# Side-chain replacements in a minibinder against a DUF3087 domain-containing protein

The target is a DUF3087 domain-containing protein: MKPKSRKSADGTFYIYKDMGMFRATGFVIGLICIAQLAFSYDKADFDLFAWACVSTLCWHLLFLKSRLSVPANDSVLEFKASSLYRIRAVRYQLKDITSVIATRHPIKKEFFQYHVEFENLARVTLGYSRAHKNVRNIAKELAEHIDKPFVDDIKNFFD

The starting design is a 64-residue minibinder: DPYNFATFEMEYLKPAIKFLKKFLKYLEKKGSKLSQINAKIVKKIIKMFEDRYKELEELEKYNN

Folding the sequences together gives this model.
Amino acid sequence: MKPKSRKSADGTFYIYKDMGMFRATGFVIGLICIAQLAFSYDKADFDLFAWACVSTLCWHLLFLKSRLSVPANDSVLEFKASSLYRIRAVRYQLKDITSVIATRHPIKKEFFQYHVEFENLARVTLGYSRAHKNVRNIAKELAEHIDKPFVDDIKNFFD
Amino acid sequence: DPYNFATFEMEYLKPAIKFLKKFLKYLEKKGSKLSQINAKIVKKIIKMFEDRYKELEELEKYNN
């Protein structure tokens, strides 16, 4: 899954996770559910509980979103995950961030990661991807937007 | 139990796999050819989700 960045007209910076796997699955499961309702000859064996569970899952998969933002008018790094409602929100103060780092995963070497270092907190990993160029570019863009040093440890492994 | 924004998908994958396995049992009990084709598709989705969950679990386990 490949992260994407965007800067809005008001100056807010966004990083989105690619949710295509969940979207595609929700669509396929939705089609299966419709086909089973429309063309099943044995509706008397219909399991209402299993149907309700899968329908709820289908809705959540189709609308699941994950983003990271740096609002133009607030000095925070905000993580949001939502579907039909807000599921998770976490905020970090930009003043507490010392650097943005792009590096190779220490064990799963085919993966690359980017994270923020804090003065007095444990580091926070923002994402994993096999696309090392994309990870570097996203981390650099974030560092430039929040005016913090960018450390490119991925370059050291390839050059 | 540390939460990582990078792996938030794990909160959804585990219950999704559970619900898909229940749906698979429903499809496998149906006698129609359509239900059996759909059951094969659901099996592949369950495998894909299980592989993704394991991948995220490994990335999170070994990352500092």

All structures and binding effects described here are computed predictions, not measurements.

## S to A at position 35, N to Y at position 38

The predicted affinity of this variant comes out about even with that of the parent, the best design so far and here the starting one. In the binder's second helix, A35 gives up the serine's hydrogen bond to target Q36, while Y38 keeps target I32 and reaches target A35. Loss and gain may cancel, and the parent stays.

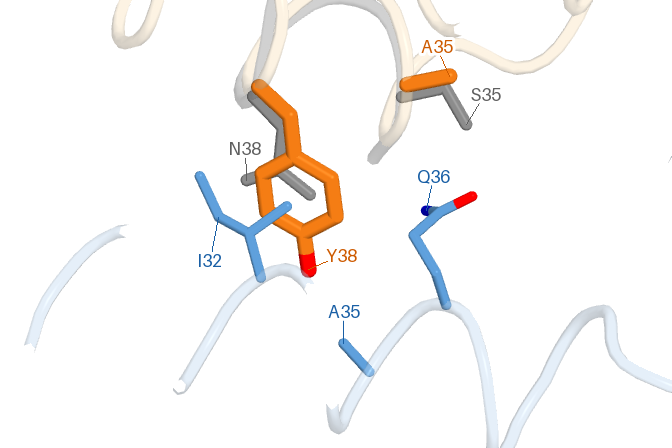
S to A at position 35 and N to Y at position 38 near target I32, A35 and Q36, with old side chains gray, new ones orange and target residues blue. Only one of the repeated predictions is pictured each time, with dashes for its possible hydrogen bonds; a bond that most other predictions lack is treated as absent in the text.

## F to Q at position 8, L to Q at position 59

With these glutamines on the binder, predicted binding is down against the parent. There, F8 lies against target K17, M19, S66 and A81, and L59 against target H105, K108, F111 and Y128. The variant cannot be placed reliably, so its contacts are unknown, but a polar amide probably suits at least one site poorly.

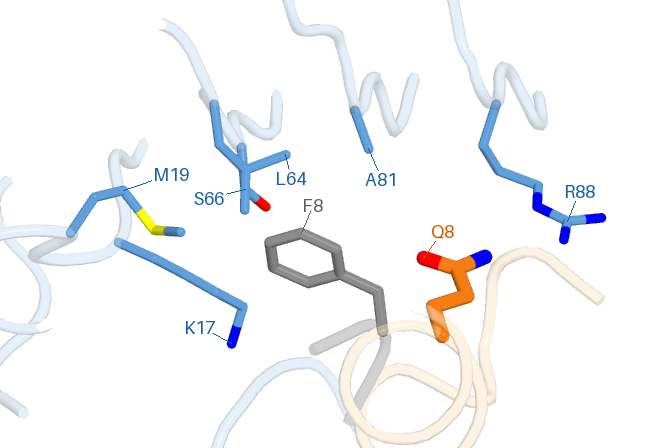
F to Q at position 8, overlaid on the parent's pose, near target K17, M19, S66 and A81.

## E to N at position 9, Y to L at position 12

Once these replacements are introduced, the modelled interaction weakens. The shorter N9 only grazes target F22, which E9 rests against, although L12 picks up that ring and keeps target L64. Either the shorter reach at 9 or the missing aromatic ring at 12 could be responsible.

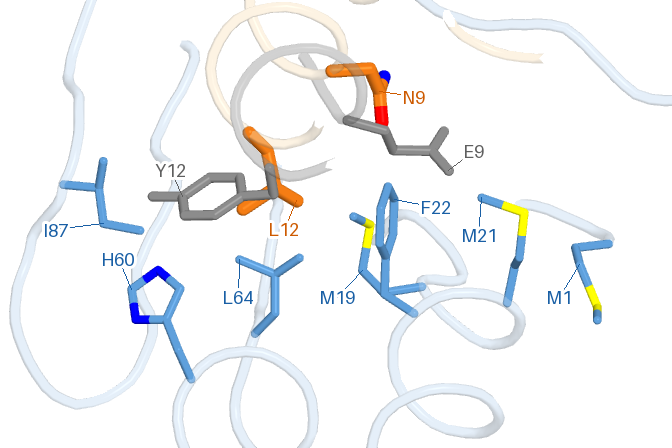
E to N at position 9 and Y to L at position 12, near target F22 and L64.

## I to L at position 17, M to K at position 48

Set against the parent, this variant comes out level in predicted affinity. Position 17 has no lasting contact with the target in either form. K48 meets target M21 as the methionine does, presumably through the hydrocarbon part of the lysine. Neither replacement is kept.

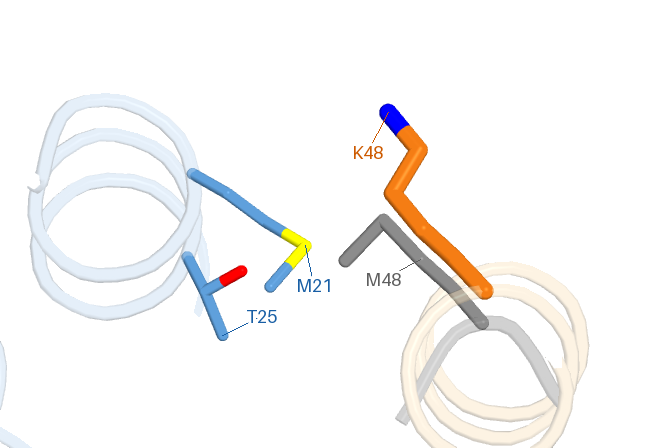
M to K at position 48, beside target M21 and T25.

## F to V at position 49

Valine here brings predicted binding down. In the parent, F49 extends from the second helix onto target M21, F22 and T25. The small, branched valine holds none of them and the binder shifts, suggesting that this helical patch needs a large side chain to reach it.

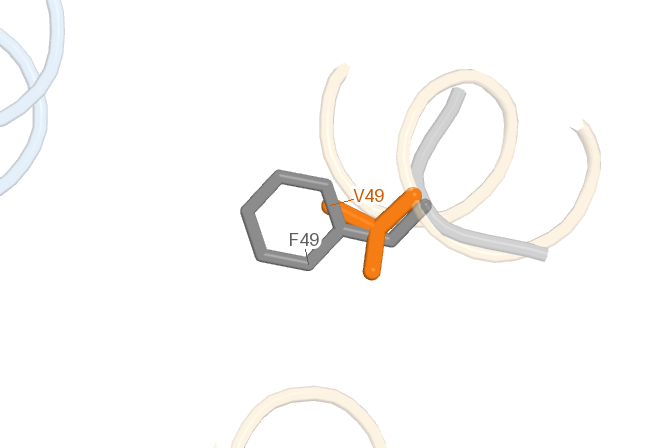
F to V at position 49, with the parent overlaid on the new pose.

## N to D at position 4, E to L at position 9

With this pair in place, the computed interaction weakens. N4 only brushes target T125 and Y128, whereas D4 settles against target V124, and L9 retains the contact with target F22. Nearby, binder F5 loses target L68, and binder A6 loses target T125 and G127, so the cost may lie in how the N-terminal segment is seated.

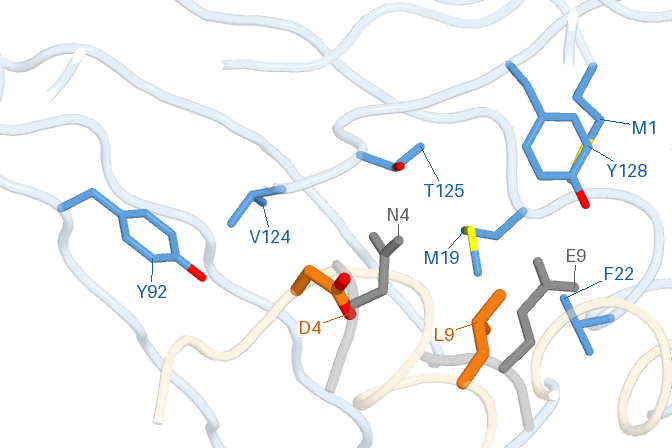
N to D at position 4 and E to L at position 9, with target F22, V124, T125 and Y128.

## A to Y at position 16, K to Y at position 30

The expected affinity of the double tyrosine variant comes out about even, and the parent stays. A16 touches only target L57, while Y16 also covers target F22, H60, L61 and L64. Y30 leans on target D45, which the lysine hardly reaches. There is evidently room at 16, but the contacts do not explain why the extra packing brings no gain.

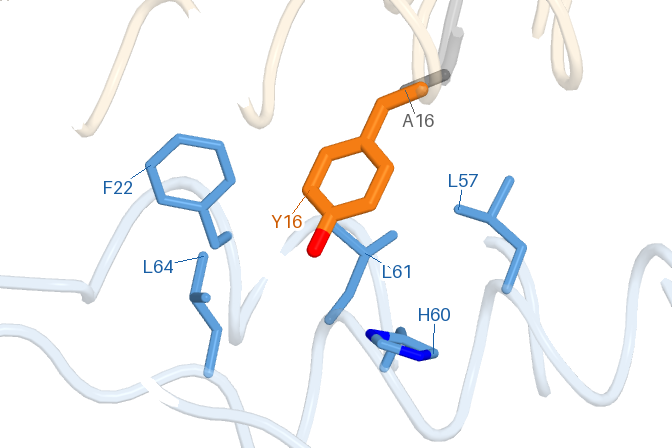
A to Y at position 16, among target F22, L57, H60, L61 and L64.

## T to Y at position 7, L to Q at position 13

These first-helix replacements take predicted binding below the parent's. T7 rests on target Y128 and L13 on target F22, but neither successor keeps a stable contact, and the binder moves. Tyrosine may be too bulky at 7, or glutamine too polar for the target's phenyl ring.

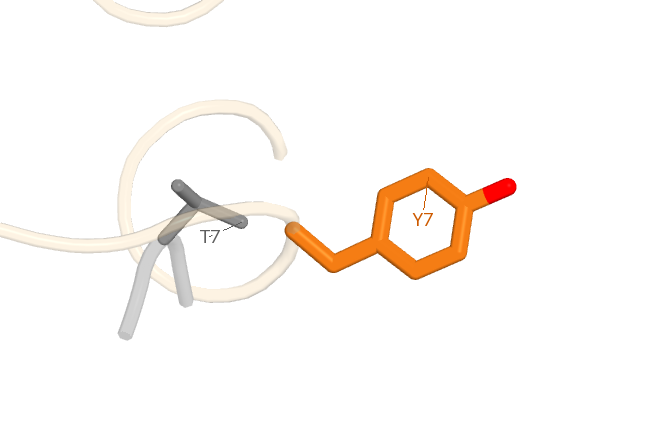
T to Y at position 7, with the parent overlaid on the new pose.

## Y to E at position 3

Once glutamate is introduced, the modelled interaction persists essentially unaltered. The tyrosine lies against target R88, and E3 forms a salt bridge with the same arginine. One way of engaging it seems about as good as the other, and Y3 is retained.

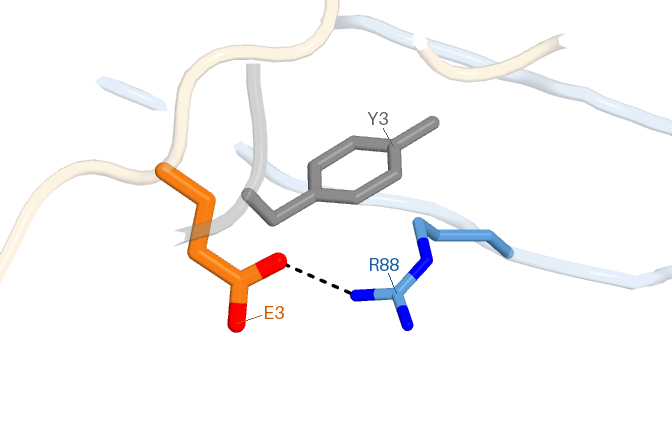
Y to E at position 3 beside target R88, with the parent overlaid on the new pose.

## P to H at position 2, E to I at position 58

The predicted affinity of this variant comes out ahead, and it becomes the parent. P2 has no settled partner, whereas H2 lies on target V124, and binder N4 now hydrogen-bonds to the backbone of target T125. I58 trades a salt bridge with target K108 for packing against it. A closer fit along the target strand is a plausible cause, although neither replacement is tested alone.

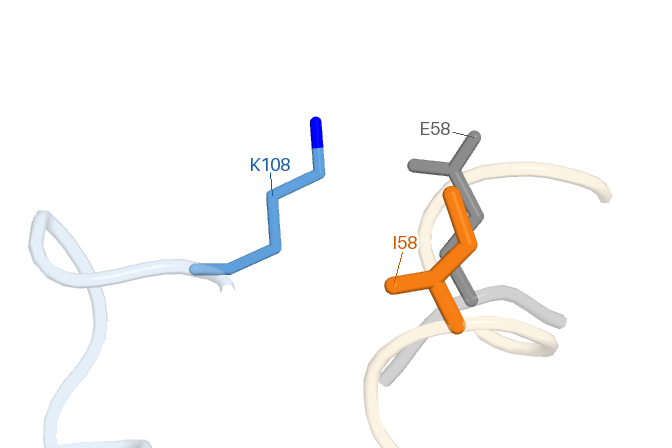
E to I at position 58, beside target K108.

## A to L at position 16, N to I at position 38

With these two on the binder, predicted binding is up, and both are carried forward. A16 scarcely reaches target L57 in this parent, while L16 contacts target F22, L57 and L61. I38 keeps target I32 and adds target Q36. Aliphatic side chains seem to suit these largely nonpolar helices. The earlier tyrosines at these positions also add contacts without a gain, so shape may matter, though they come with other replacements.

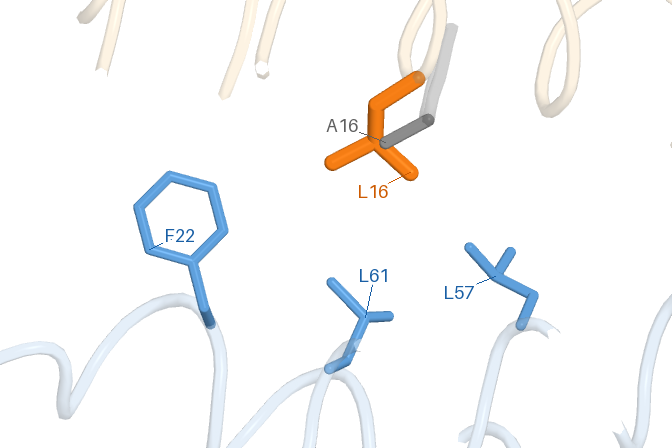
A to L at position 16, against target F22, L57 and L61.

## F to Y at position 23

Once tyrosine is introduced, the computed interaction strengthens, and this variant becomes the parent. The ring still sits on target V54, and the added hydroxyl allows a hydrogen bond to target Q36, which binder L34 now touches too. The gain belongs to this replacement alone, probably because it supplies a polar partner for the glutamine without sacrificing packing.

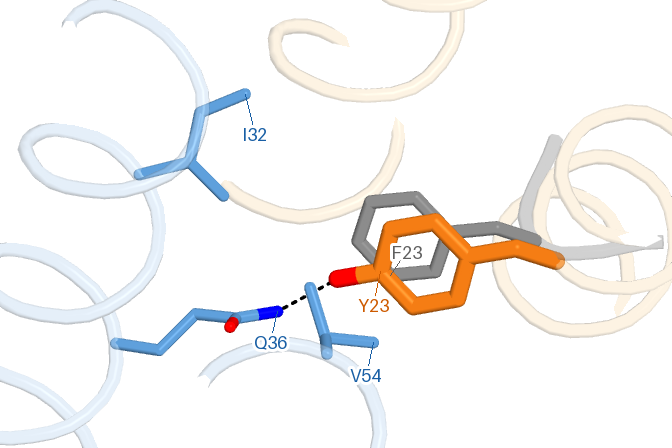
F to Y at position 23, with target I32, Q36 and V54.

## F to L at position 5, E to Q at position 60

Against the new parent, this variant comes out behind in predicted affinity. F5 nestles among target I15, K17, S66, R67, L68 and F79, with a backbone hydrogen bond to target L126. L5 instead meets target F79, Y92 and V124, and its backbone pairs with target T125. Q60 also loses the glutamate's hydrogen bond to target Y128, so either end of the binder could account for the decline.

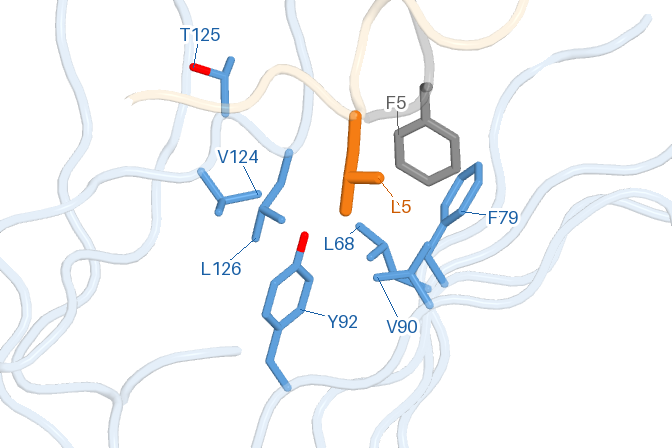
F to L at position 5 near target L68, F79, Y92 and V124, with the parent overlaid on the new pose.

## L to V at position 34, I to Y at position 45

This second-helix pair lowers predicted binding. The shorter V34 lets go of target Q36 and F39, and binder Y23 loses its hydrogen bond to that glutamine. Y45 keeps target T25 and adds target V28, but the loosening around target Q36 may outweigh that.

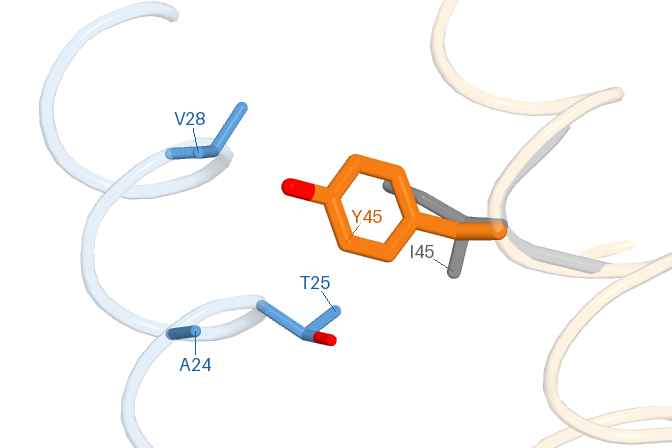
I to Y at position 45, beside target A24, T25 and V28.

## L to H at position 20, L to F at position 59

With both leucines replaced, the modelled interaction weakens sharply. In the parent, L20 just skims target I29 and L57, while L59 fits among target H105, K108, F111 and Y128. No dependable arrangement emerges for the variant. Histidine may be too polar for its surroundings, or phenylalanine too large for the leucine's site.

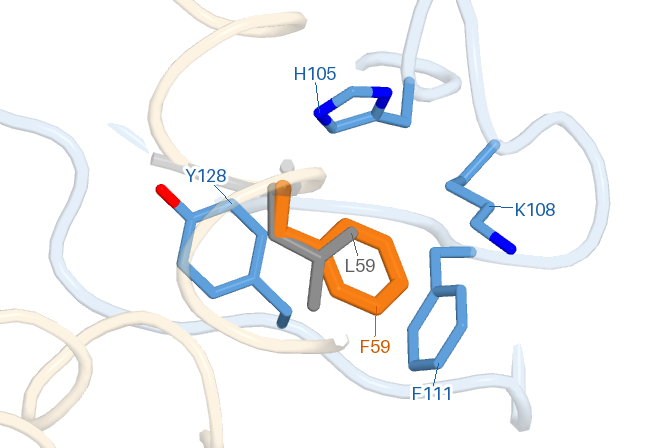
L to F at position 59, overlaid on the parent's pose, among target H105, K108, F111 and Y128.

## H to Y at position 2, Y to F at position 23

The expected affinity of this variant falls far behind the parent's. F23 keeps target V54 but forfeits the hydrogen bond to target Q36, undoing the earlier gain. Y2 leaves target T125, keeps target V124 and reaches target Y92, F118, N120 and A122, while binder F5 loses target I15. The size of the drop suggests that the rearranged N-terminus costs something as well.

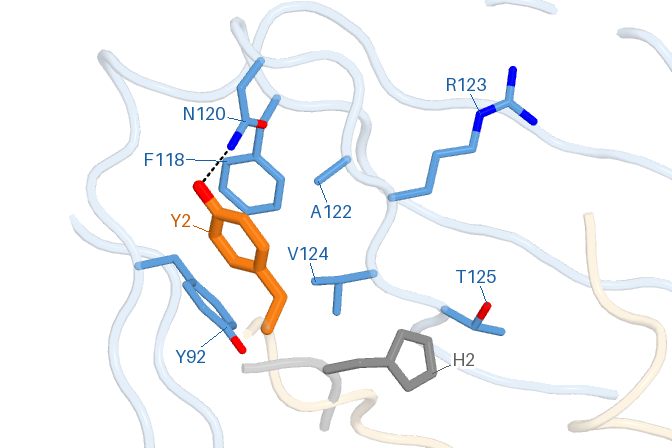
H to Y at position 2, near target Y92, F118, N120, A122 and V124.

## F to I at position 5

Isoleucine here sends predicted binding down. I5 keeps target L68 and F79 but exchanges target I15, K17, S66 and R67 for target Y92, V124 and L126, and its backbone bond moves to target T125. This single replacement suggests that hydrophobicity is not enough, and that the flat phenyl ring fits these strands better than a branched chain.

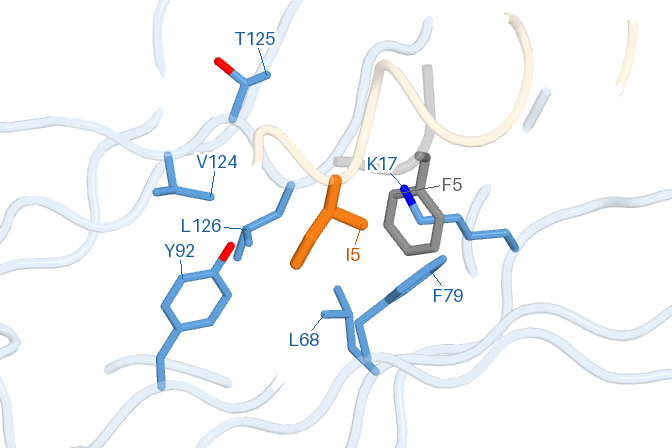
F to I at position 5 near target K17, L68, F79 and L126, with the parent overlaid on the new pose.

## E to W at position 9, N to I at position 63

Once these are introduced, the computed interaction weakens. W9 spreads beyond target F22 onto target M19, L64 and S66. I63 stays near target T125 and Y128 but cannot make the asparagine's side-chain hydrogen bonds to them. Those lost bonds, or crowding by the tryptophan, could explain the result.

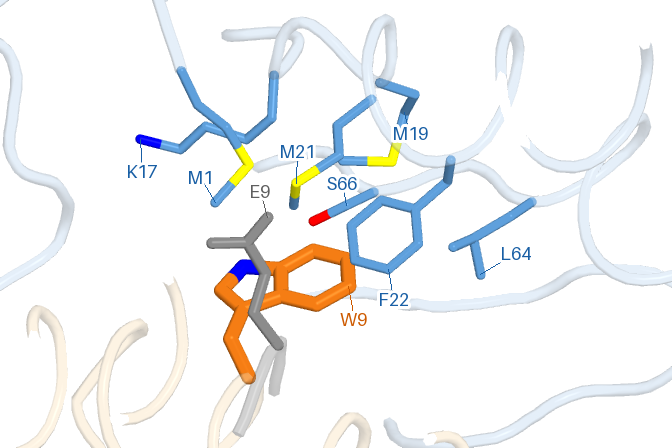
E to W at position 9, among target M19, F22, L64 and S66.

## F to Y at position 5, F to L at position 19

In predicted affinity, this variant trails the parent. Y5 keeps target K17, S66 and F79 but loses target I15, R67 and L68, and again the backbone pairs with target T125. L19 holds target L57 but no longer spans target C53 and V54. The hydroxyl may fit poorly at 5, though reduced coverage at 19 is also a candidate.

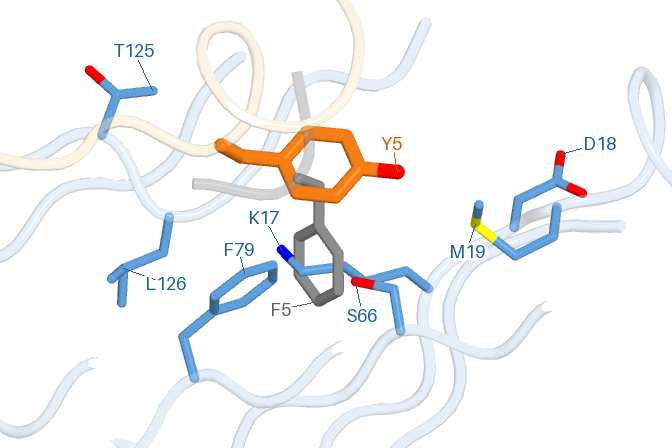
F to Y at position 5, near target K17, S66, F79 and T125.

## The final design and what the target favors

The best design overall carries P to H at position 2, A to L at position 16, F to Y at position 23, N to I at position 38 and E to I at position 58. It is predicted to bind far better than the starting design, with a confidently modelled interface.

Its sequence is: DHYNFATFEMEYLKPLIKFLKKYLKYLEKKGSKLSQIIAKIVKKIIKMFEDRYKELEILEKYNN

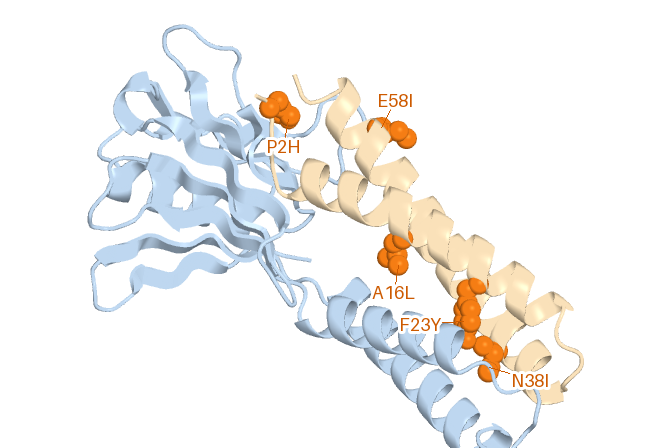
The final complex, with the target pale blue, the binder pale orange and side chains that differ from the start as orange spheres.

At the binder's N-terminus, the predictions favor a segment seated along target V124 to L126, with H2 and N4 against the strand and phenylalanines at 5 and 8 packed near target F79. Leucine, isoleucine and tyrosine at 5 all accompany altered backbone pairing and weaker predicted binding, although only isoleucine is tested alone.

Against the target's helices, they favor substantial hydrophobic side chains: binder Y12, L13, L16 and F49 around target F22, binder F19 on target V54 and L57, and binder L34 and I38 beside target Q36. The clearest evidence is for a large side chain at 49 and for tyrosine at 23, which combines packing with a hydrogen bond. At the C-terminus, they favor keeping leucine at 59 and the hydrogen-bonding E60 and N63 near target Y128, though this rests on paired replacements.

Position 3 tolerates glutamate and position 48 lysine. Elsewhere, the predictions argue against shrinking the aromatic anchors, putting polar groups into hydrophobic sites or removing hydrogen-bond partners. Extra bulk and extra contacts do not reliably help, particularly when neighboring residues lose their hold on the target.